The target is a carboxymuconolactone decarboxylase-like domain-containing protein from Cytophagales, and the sequence shown may be one domain of it.

Target sequence: MRLNILKNGHTFLQKLQFRMIKKMMGEVPGPIAVMSYRRQFFGKHFAPWLNKTMRKMKHWTVGEVELMAAFVSKNNECQYCYGDHVEVAKNVYEEKLIMAIMEDINTADIDDKLKAILQFLQKLTVNPSTLTKDDIAPLREAGLSNEAIQEAVQVCGAFSVINRLADAFDFELSSRPAKVARFLFKNGYGMASVKG

The site is mostly helical. It joins a stretch near the N-terminus, rich in methionine and other hydrophobic residues, to a lysine-bearing stretch near the C-terminus. The binder is a 91-residue miniprotein with three helices.

Starting binder: SREAEKKKFEEEMAADLKALQNLIDAALKELENADPNDKKERKEWKKAYKELKRQYKIAKKLFAKVIALEFGDEDNEDELEAEIVKLMQAL

Predicted structure:
Amino acid sequence: MRLNILKNGHTFLQKLQFRMIKKMMGEVPGPIAVMSYRRQFFGKHFAPWLNKTMRKMKHWTVGEVELMAAFVSKNNECQYCYGDHVEVAKNVYEEKLIMAIMEDINTADIDDKLKAILQFLQKLTVNPSTLTKDDIAPLREAGLSNEAIQEAVQVCGAFSVINRLADAFDFELSSRPAKVARFLFKNGYGMASVKG
Amino acid sequence: SREAEKKKFEEEMAADLKALQNLIDAALKELENADPNDKKERKEWKKAYKELKRQYKIAKKLFAKVIALEFGDEDNEDELEAEIVKLMQAL
């Protein structure tokens, strides 16, 4: 990691928790380490919000939310997050379909609502200052409600934060990506949460 | 071997519990040595002592659940994982 504070900043209890996570997952994922280090902000506020974002959406399935996370991460050029969320999405979708979406969203064989929202998220991720009211019309034509659009924007926001953290701390690619992905798929993102 | 791995892991957990017990003992000693007229200081050490005891109890349950998950033969892996997540959050 480029910032060495993660090795030296963890308390005894955090090190104990990391030993348990390492036993269960084979490694300590970088986001968990960062969230645990700054518990008063990340563990108390961001981690519960991230878990709600990824697991409590009303208009999008877990698989669709994980596709959004992978797609945003690809567009932010975050290899760590892209790889992890492709692996999580593989618990729901065939890898061939995921790769087709990531290679060319415009030609991917997916439903109109998912395609429209991913095209919107691409612009929101890469060129957010260029968005206009005209960018909403294709979403409406695909049948997306305001709430569905707002939920997708929330995923984009959460992963724009995580992608920047991964790059700033130079997170290492997972050595056991399928095991980490299966754990996240089954248990969500709440493990680093801290009670008030 | 699997048995050797389990034993090594149990020894590491015992060392962690010993370290927590040492912290509990230290907090109790500070409470016993505090100025009887400094009620704020005594209240703070008593709070620290109680919190460490709570954490010790949670850590002990957590270790048992991780042992059951990684080295047990039970069909309840999803339930064990969910319990472990809750115990991790409670520490």
């Amino acid at each position: 990691m480029r910032l060495n504070i993660l090795k030296n900043g963890h308390t005894f209890l955090q090190k104990l928790q990391f030993r348990m996570i390492k036993k269960m997952m084979g490694e300590v994922p970088g986001p968990i380490a960062v969230m645990s280090y700054r518990r008063q902000f990340f563990g108390k506020h961001f981690a519960p919000w991230l878990n709600k974002t990824m697991r409590k959406m009303k208009h999008w399935t877990v698989g669709e939310v994980e596709l959004m996370a992978a797609f945003v991460s690809k567009n932010n050029e975050c290899q760590y997050c892209y790889g992890d969320h492709v692996e999580v999405a593989k618990n729901v979708y065939e890898e061939k379909l995921i790769m087709a979406i990531m290679e060319d969203i415009n030609t991917a064989d997916i439903d109109d609502k998912l395609k429209a929202i991913l095209q919107f998220l691409q612009k929101l991720t890469v060129n957010p200052s260029t968005l206009t009211k005209d960018d909403i019309a294709p979403l409406r034509e695909a049948g997306l409600s305001n709430e569905a659009i707002q939920e997708a924007v929330q995923v984009c926001g959460a992963f724009s934060v995580i992608n920047r953290l991964a790059d700033a701390f130079d997170f290492e690619l997972s050595s056991r990506p399928a095991k980490v992905a299966r754990f996240l798929f089954k248990n969500g993102y709440g493990m680093a949460s801290v009670k008030g | 071997s699997r048995e050797a791995e389990k034993k090594k892991f149990e020894e590491e957990m015992a060392a962690d519990l010993k370290a927590l017990q040492n912290l509990i003992d230290a907090a109790l000693k500070e409470l016993e040595n505090a100025d009887p007229n400094d009620k704020k200081e005594r209240k703070e050490w008593k709070k620290a002592y109680k919190e460490l005891k709570r954490q010790y109890k949670i850590a002990k349950k957590l270790f048992a659940k991780v042992i059951a998950l990684e080295f047990g033969d039970e069909d309840n892996e999803d339930e064990l994982e969910a319990e472990i997540v809750k115990l991790m959050q409670a520490l």

All structures and outcomes here are computed, and none is measured in an assay. Each trial makes swaps in the template, the best binder so far, and is compared with it. Residues belong to the binder unless identified as the target's.

## Trial 1: Q55M and I84L

Q55, on helix 2, rests against target L13, and I84, on helix 3, against target M24. The variant comes out behind in the prediction. It has no reliable pose, so contacts cannot show whether the lost amide or the shifted side-chain branch is responsible.

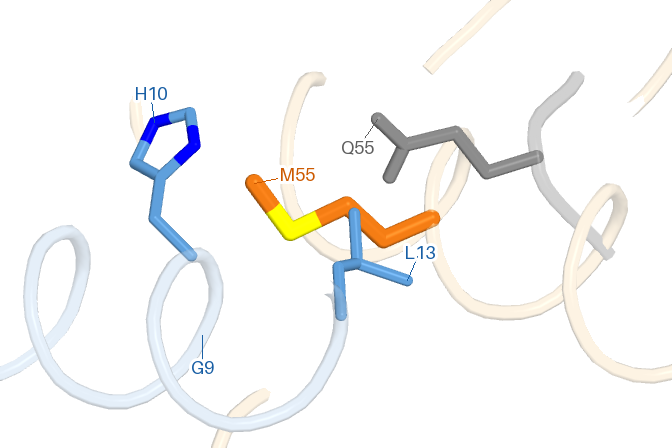
Q55M beside target G9, H10 and L13, with the old side chain gray, the new one orange and target residues blue. Here and below, any dashes link polar atoms that lie close in one sampled model; the discussion ignores those that don't recur across predictions.

## Trial 2: A19G, F63Q and E81L

A19, on helix 1, touches target F12, and F63, on helix 2, covers target L16 and M20. E81, on helix 3, forms a salt bridge with target K186 and a hydrogen bond with target N187. The calculation strongly disfavors this set, and the binder's placement becomes uncertain. Glycine may loosen the helix and leucine cannot pair with lysine, but no swap can be singled out.

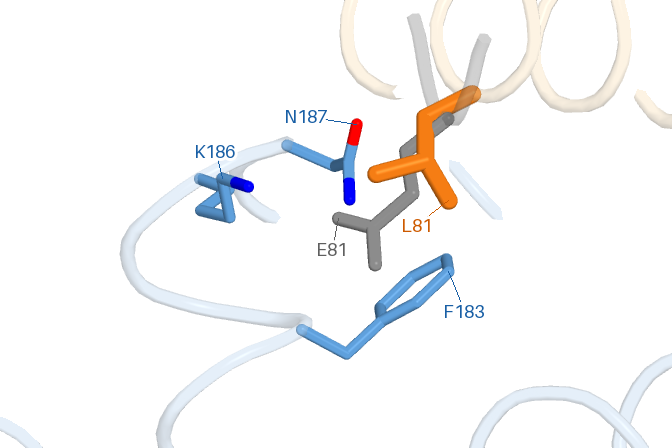
E81L with target F183, K186 and N187.

## Trial 3: V66N

V66, on helix 2, lies against target M20. The variant is expected to be a weaker binder. N66 still reaches that methionine, but F9 and L62 lose it. L20 also leaves target F12, while L23 picks up target N8 and F12. A polar amide probably suits the hydrophobic cluster around the methionine poorly.

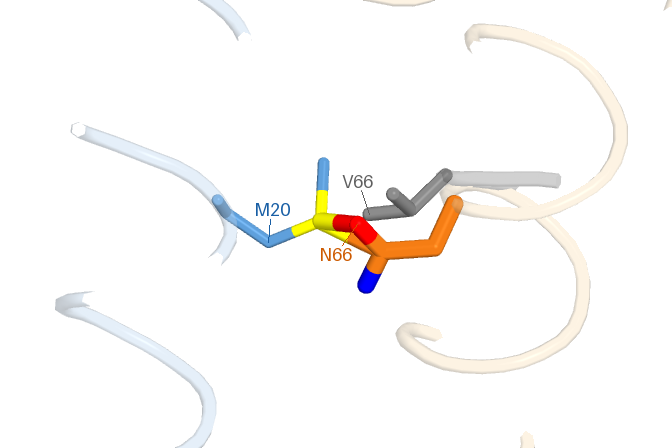
V66N near target M20, with the old binder laid onto the new pose.

## Trial 4: E32K, V85L and M88V

E32, on helix 1, has no lasting contact. On helix 3, V85 meets target F183, N187 and M191, while M88 spans target Q17, M20, I21 and M191 and makes a backbone hydrogen bond with that glutamine. Together the swaps are predicted to be deleterious. No dependable pose emerges. Valine may be too short to replace M88, though the other swaps could also contribute.

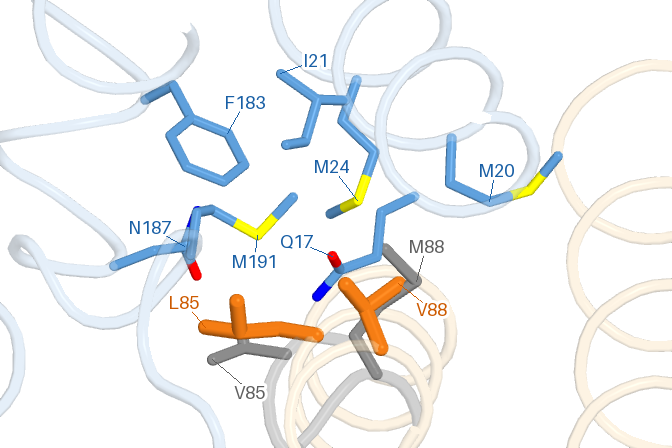
M88V and V85L among target Q17, M20, I21, F183, N187 and M191.

## Trial 5: F63Y, I84V and M88K

These swaps alter three hydrophobic contacts: F63 on target L16 and M20, I84 on target M24, and M88 between the two target stretches. The variant scores below the template in the prediction. Its binding geometry is unresolved. Placing lysine's charge among methionines and isoleucine is one plausible cost.

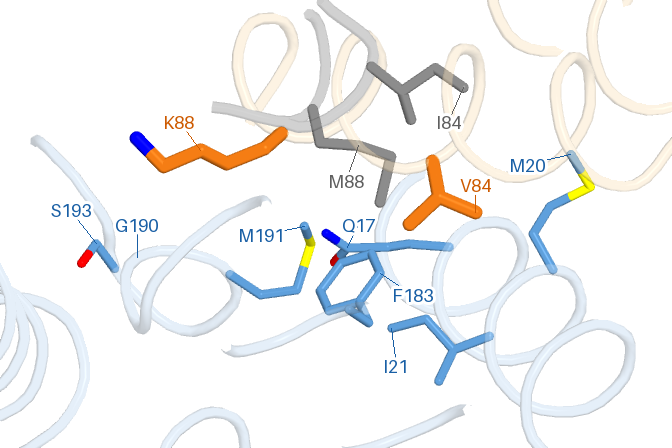
M88K and I84V near target Q17, M20, I21, F183 and M191.

## Trial 6: L23M

L23, on helix 1, has no persistent contact in the template. The variant is expected to be a stronger binder and becomes the template. M23 settles against target F12. Methionine's longer, flexible chain probably reaches the ring more readily, and sulfur interacts well with aromatic groups.

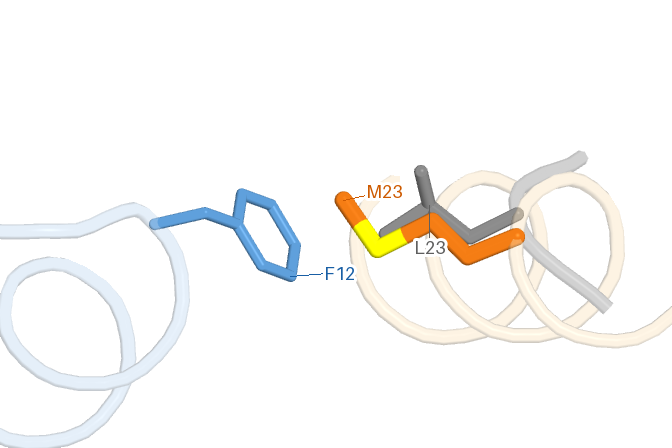
L23M beside target F12.

## Trial 7: D78E and I84L

D78, on helix 3, forms a salt bridge with target K186, and I84 touches target M24. Both swaps are chemically conservative. The pair comes out far behind in the prediction, with no trustworthy pose. I84L has now appeared in two disfavored variants, which casts suspicion on it without clearing the longer acid at 78.

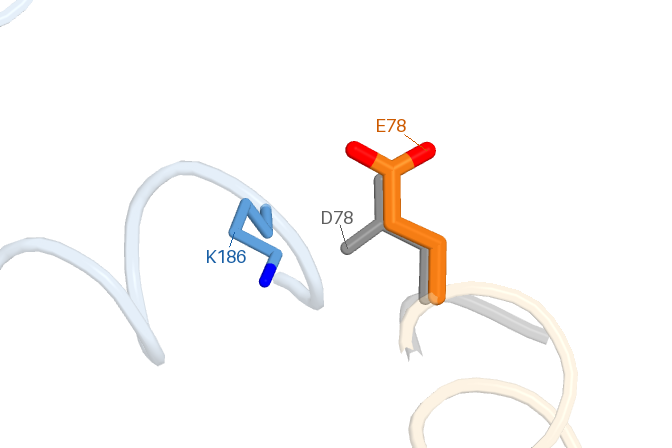
D78E near target K186, with the variant laid onto the earlier design's pose.

## Trial 8: F9Y

F9, on helix 1, lies across target R19, M20 and K23. The calculation disfavors the swap. Y9 hydrogen-bonds to target K23 but leaves the other two residues, while L69 loses target M24 and E70 loses target K23. The new bond apparently fails to repay the lost packing.

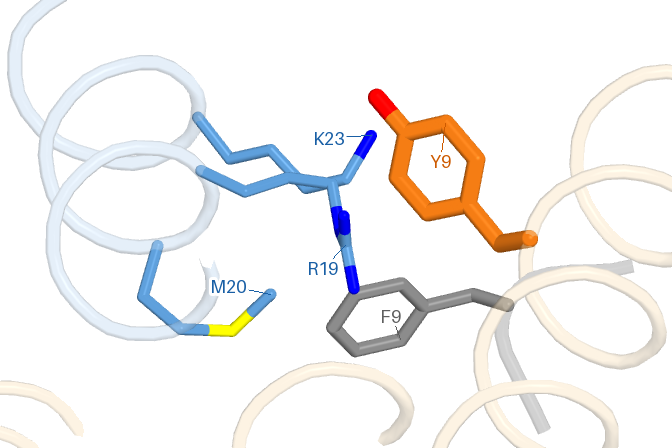
F9Y with target R19, M20 and K23.

## Trial 9: A19N and F63L

A19 sits against target F12, and F63 against target L16 and M20. The variant is expected to be a much weaker binder. Neither new residue holds a contact, and M23, L69 and Q89 lose interactions too. W45 gains target I5 and Q55 hydrogen-bonds to target H10, suggesting a shifted binder. Asparagine, bulkier than alanine and less suited to helices, may be the cause, but its effect is not isolated.

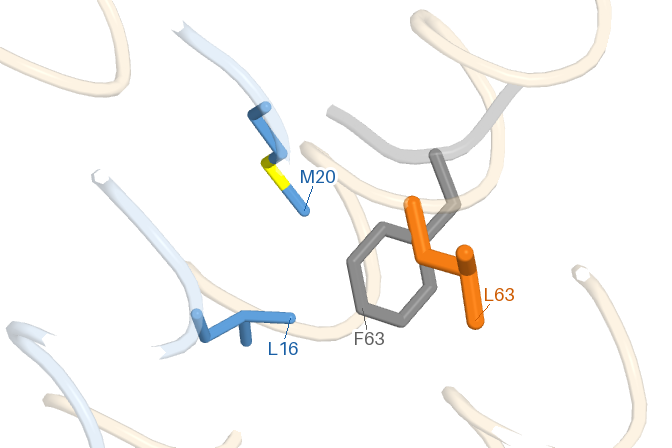
F63L near target L16 and M20.

## Trial 10: M23L and Q89A

M23 contacts target F12, and Q89, on helix 3, hydrogen-bonds to the backbone of target G190. The pair scores far below the template in the prediction. L23 touches target N8 instead, and A89 only grazes target G190 and K195. Undoing L23M probably explains part of the drop, and losing the glutamine's hydrogen bond may add to it.

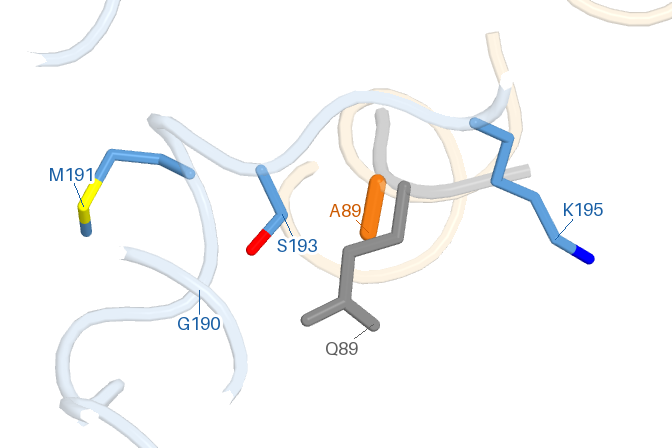
Q89A beside target G190, M191, S193 and K195.

## Trial 11: E12D and E81T

E12, on helix 1, only brushes target R19. E81 rests on target F183 and bonds with target K186 and N187. The combination is predicted to be strongly deleterious. D12 stays marginal, while T81 loses both polar interactions and V85 leaves target N187. New contacts from W45 and A48 to target I5 and L6 do not compensate. Threonine's shortness and lack of charge are the likelier explanation.

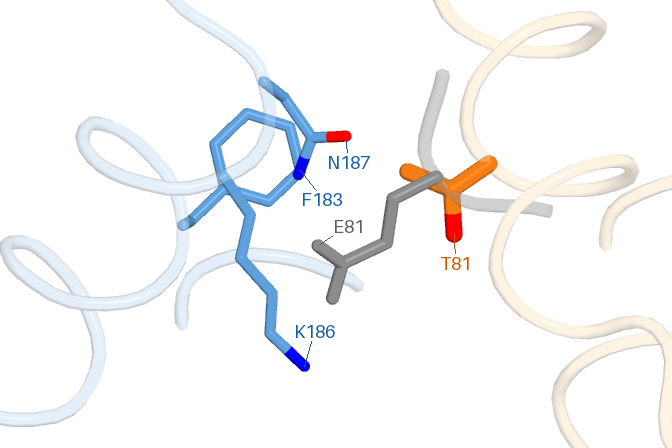
E81T with target F183, K186 and N187.

## Trial 12: D78W

D78 pairs its charge with target K186. Tryptophan here comes out behind in the prediction. W78 lies against the lysine and makes a backbone hydrogen bond with it, but the salt bridge is gone, as are L69's contact with target M24 and Q89's bond to target G190. Extra surface seems a poor substitute for the charge.

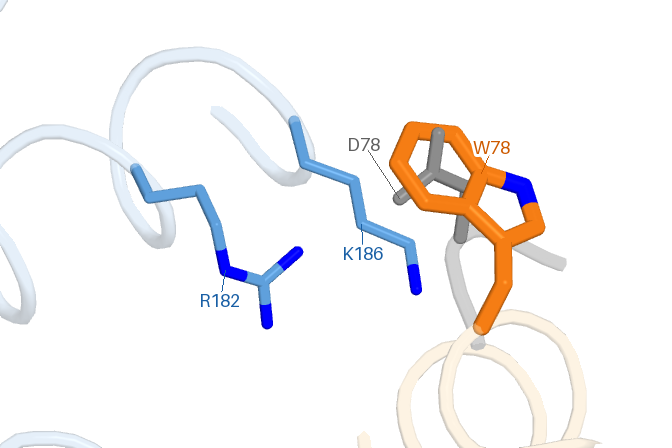
D78W beside target R182 and K186.

## Trial 13: V66F and M88L

V66 contacts target M20 and M24, and M88 contacts target Q17, M20, I21 and M191. The pair is predicted to be roughly neutral, and the template stays. F66 adds target K23, L88 gives up target I21, and L69 and E70 lose contacts. Both positions may tolerate other hydrophobic residues, or a gain at one may hide a loss at the other.

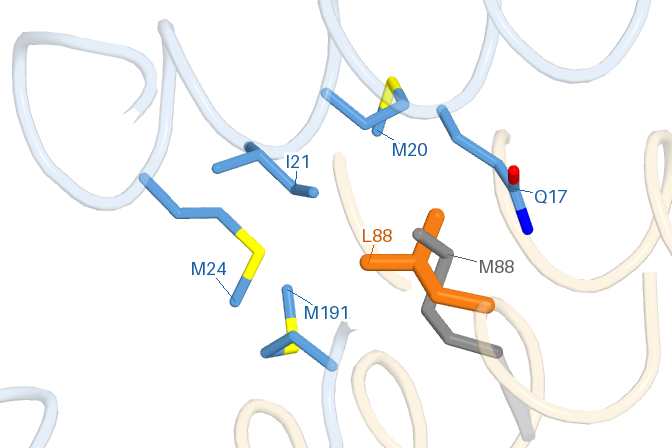
M88L among target Q17, M20, I21, M24 and M191.

## Trial 14: E12K and E81R

These swaps reverse the charges of E12, at the fringe of target R19, and E81, paired with target K186. The calculation strongly disfavors them. K12 remains peripheral, and R81 keeps only a glancing contact with target N187. Like charges probably repel. All three replacements of E81 occur in heavily disfavored variants, though always alongside other swaps.

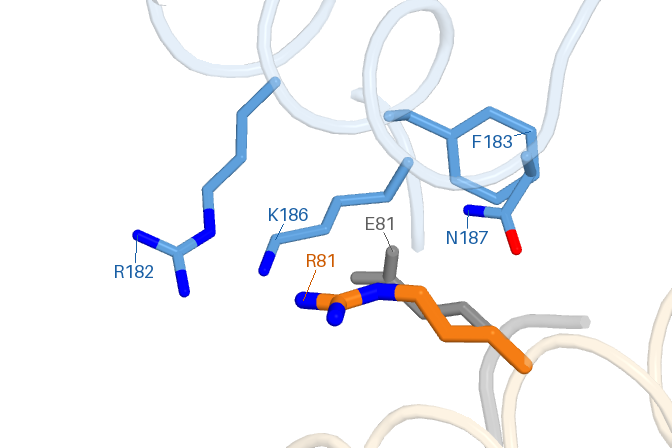
E81R near target R182, F183, K186 and N187.

## Trial 15: F71Y and K86N

F71, on helix 2, just skims target K23, and K86, on helix 3, has no regular partner. The variant comes out ahead in the prediction, and both swaps carry forward. Y71 hydrogen-bonds to target K23, N86 stays out of contact, and V85 loses target M191. Unlike F9, F71 has little packing to sacrifice, so the hydroxyl may be a net gain. Removing a positive charge near this basic target could also help.

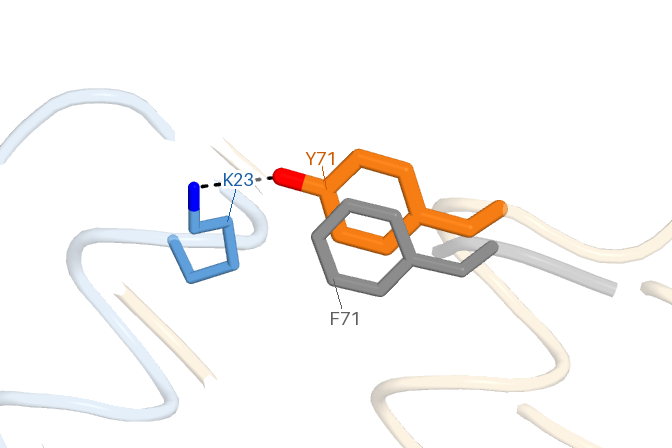
F71Y beside target K23.

## Trial 16: M13V, P36K and F63E

M13, on helix 1, touches target M20. P36 lies in a loop without steady contact, and F63 covers target L16 and M20. The calculation favors the set, which becomes the template. V13 and E63 both meet target M20, while K36 has no partner. A59 gains target L16, L91 gains target L13, and Y71 now rests on target K23. Smaller side chains may let the helices sit closer, though the credit cannot be divided. The ring at 63 is evidently dispensable in this combination.

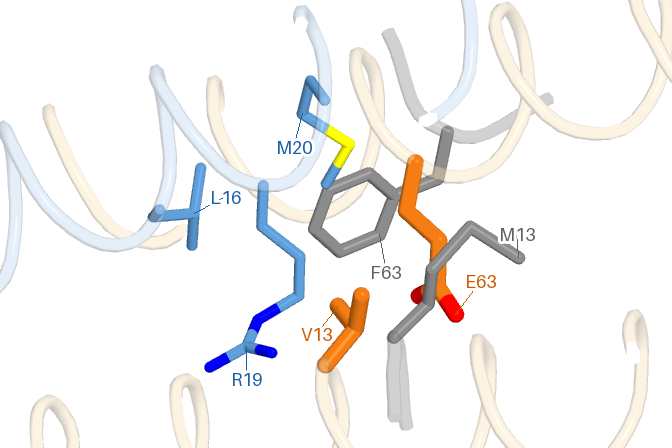
F63E and M13V with target L16, R19 and M20.

## Trial 17: V13F and L52I

V13 lies against target M20, while L52, on helix 2, makes only slight contact with target I5 and G9. The variant is expected to be a much weaker binder. F13 reaches target L16 and M20, and I52 meets target I5. However, A59, L62 and V66 lose target L16, M20 and M24, respectively. The bulky ring may wedge helix 2 away, although L52I could share the blame.

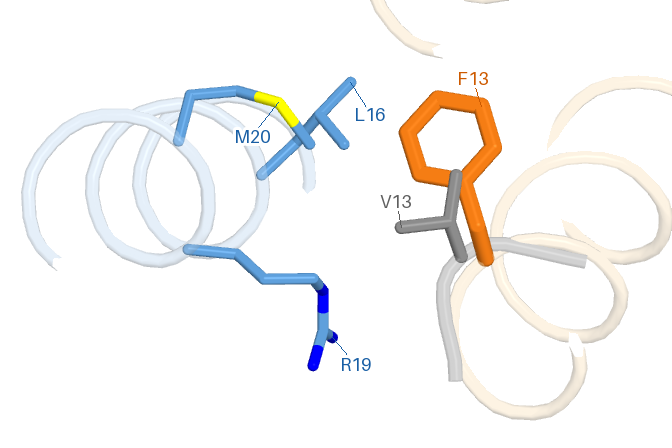
V13F near target L16, R19 and M20.

## The resulting design

The best design is the template from trial 16, carrying M13V, L23M, P36K, F63E, F71Y and K86N. It scores far above the starting binder in the prediction, with a confidently modelled interface.

Final binder: SREAEKKKFEEEVAADLKALQNMIDAALKELENADKNDKKERKEWKKAYKELKRQYKIAKKLEAKVIALEYGDEDNEDELEAEIVNLMQAL

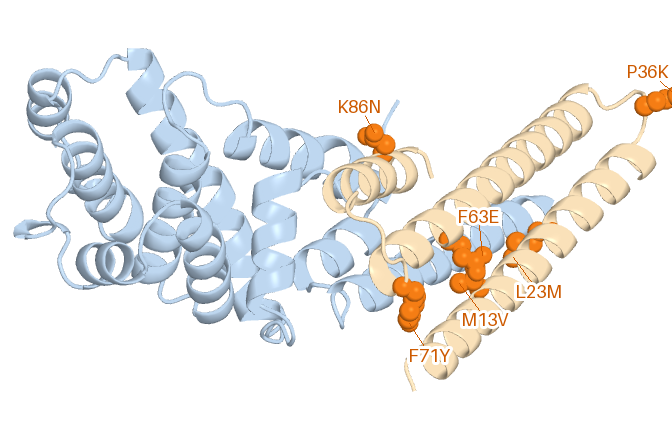
The final complex, with the target pale blue, the binder pale orange and side chains that differ from the start as orange spheres.

The predictions favor hydrophobic cover over target M20 and M24, supplied mainly by F9, V13, L62, V66, L69, I84 and M88. Single swaps support phenylalanine over tyrosine at 9, valine over asparagine at 66, and methionine over leucine at 23, where it joins A19 against target F12.

Around this core, the predictions favor acids facing the target's basic residues: D78 and E81 at target K186, with E12 and D16 at target R19, E30 at target R2 and E70 at target K179 in the final model. Y71 hydrogen-bonds to target K23, and Q89 to target G190 and K195. Of these polar positions, only 78 is tested alone.

The calculations argue against trading salt bridges for bulk or core packing for a hydrogen bond. Combined swaps also suggest avoiding replacement of E81, A19 or I84, a short or charged residue at 88, and a large ring at 13.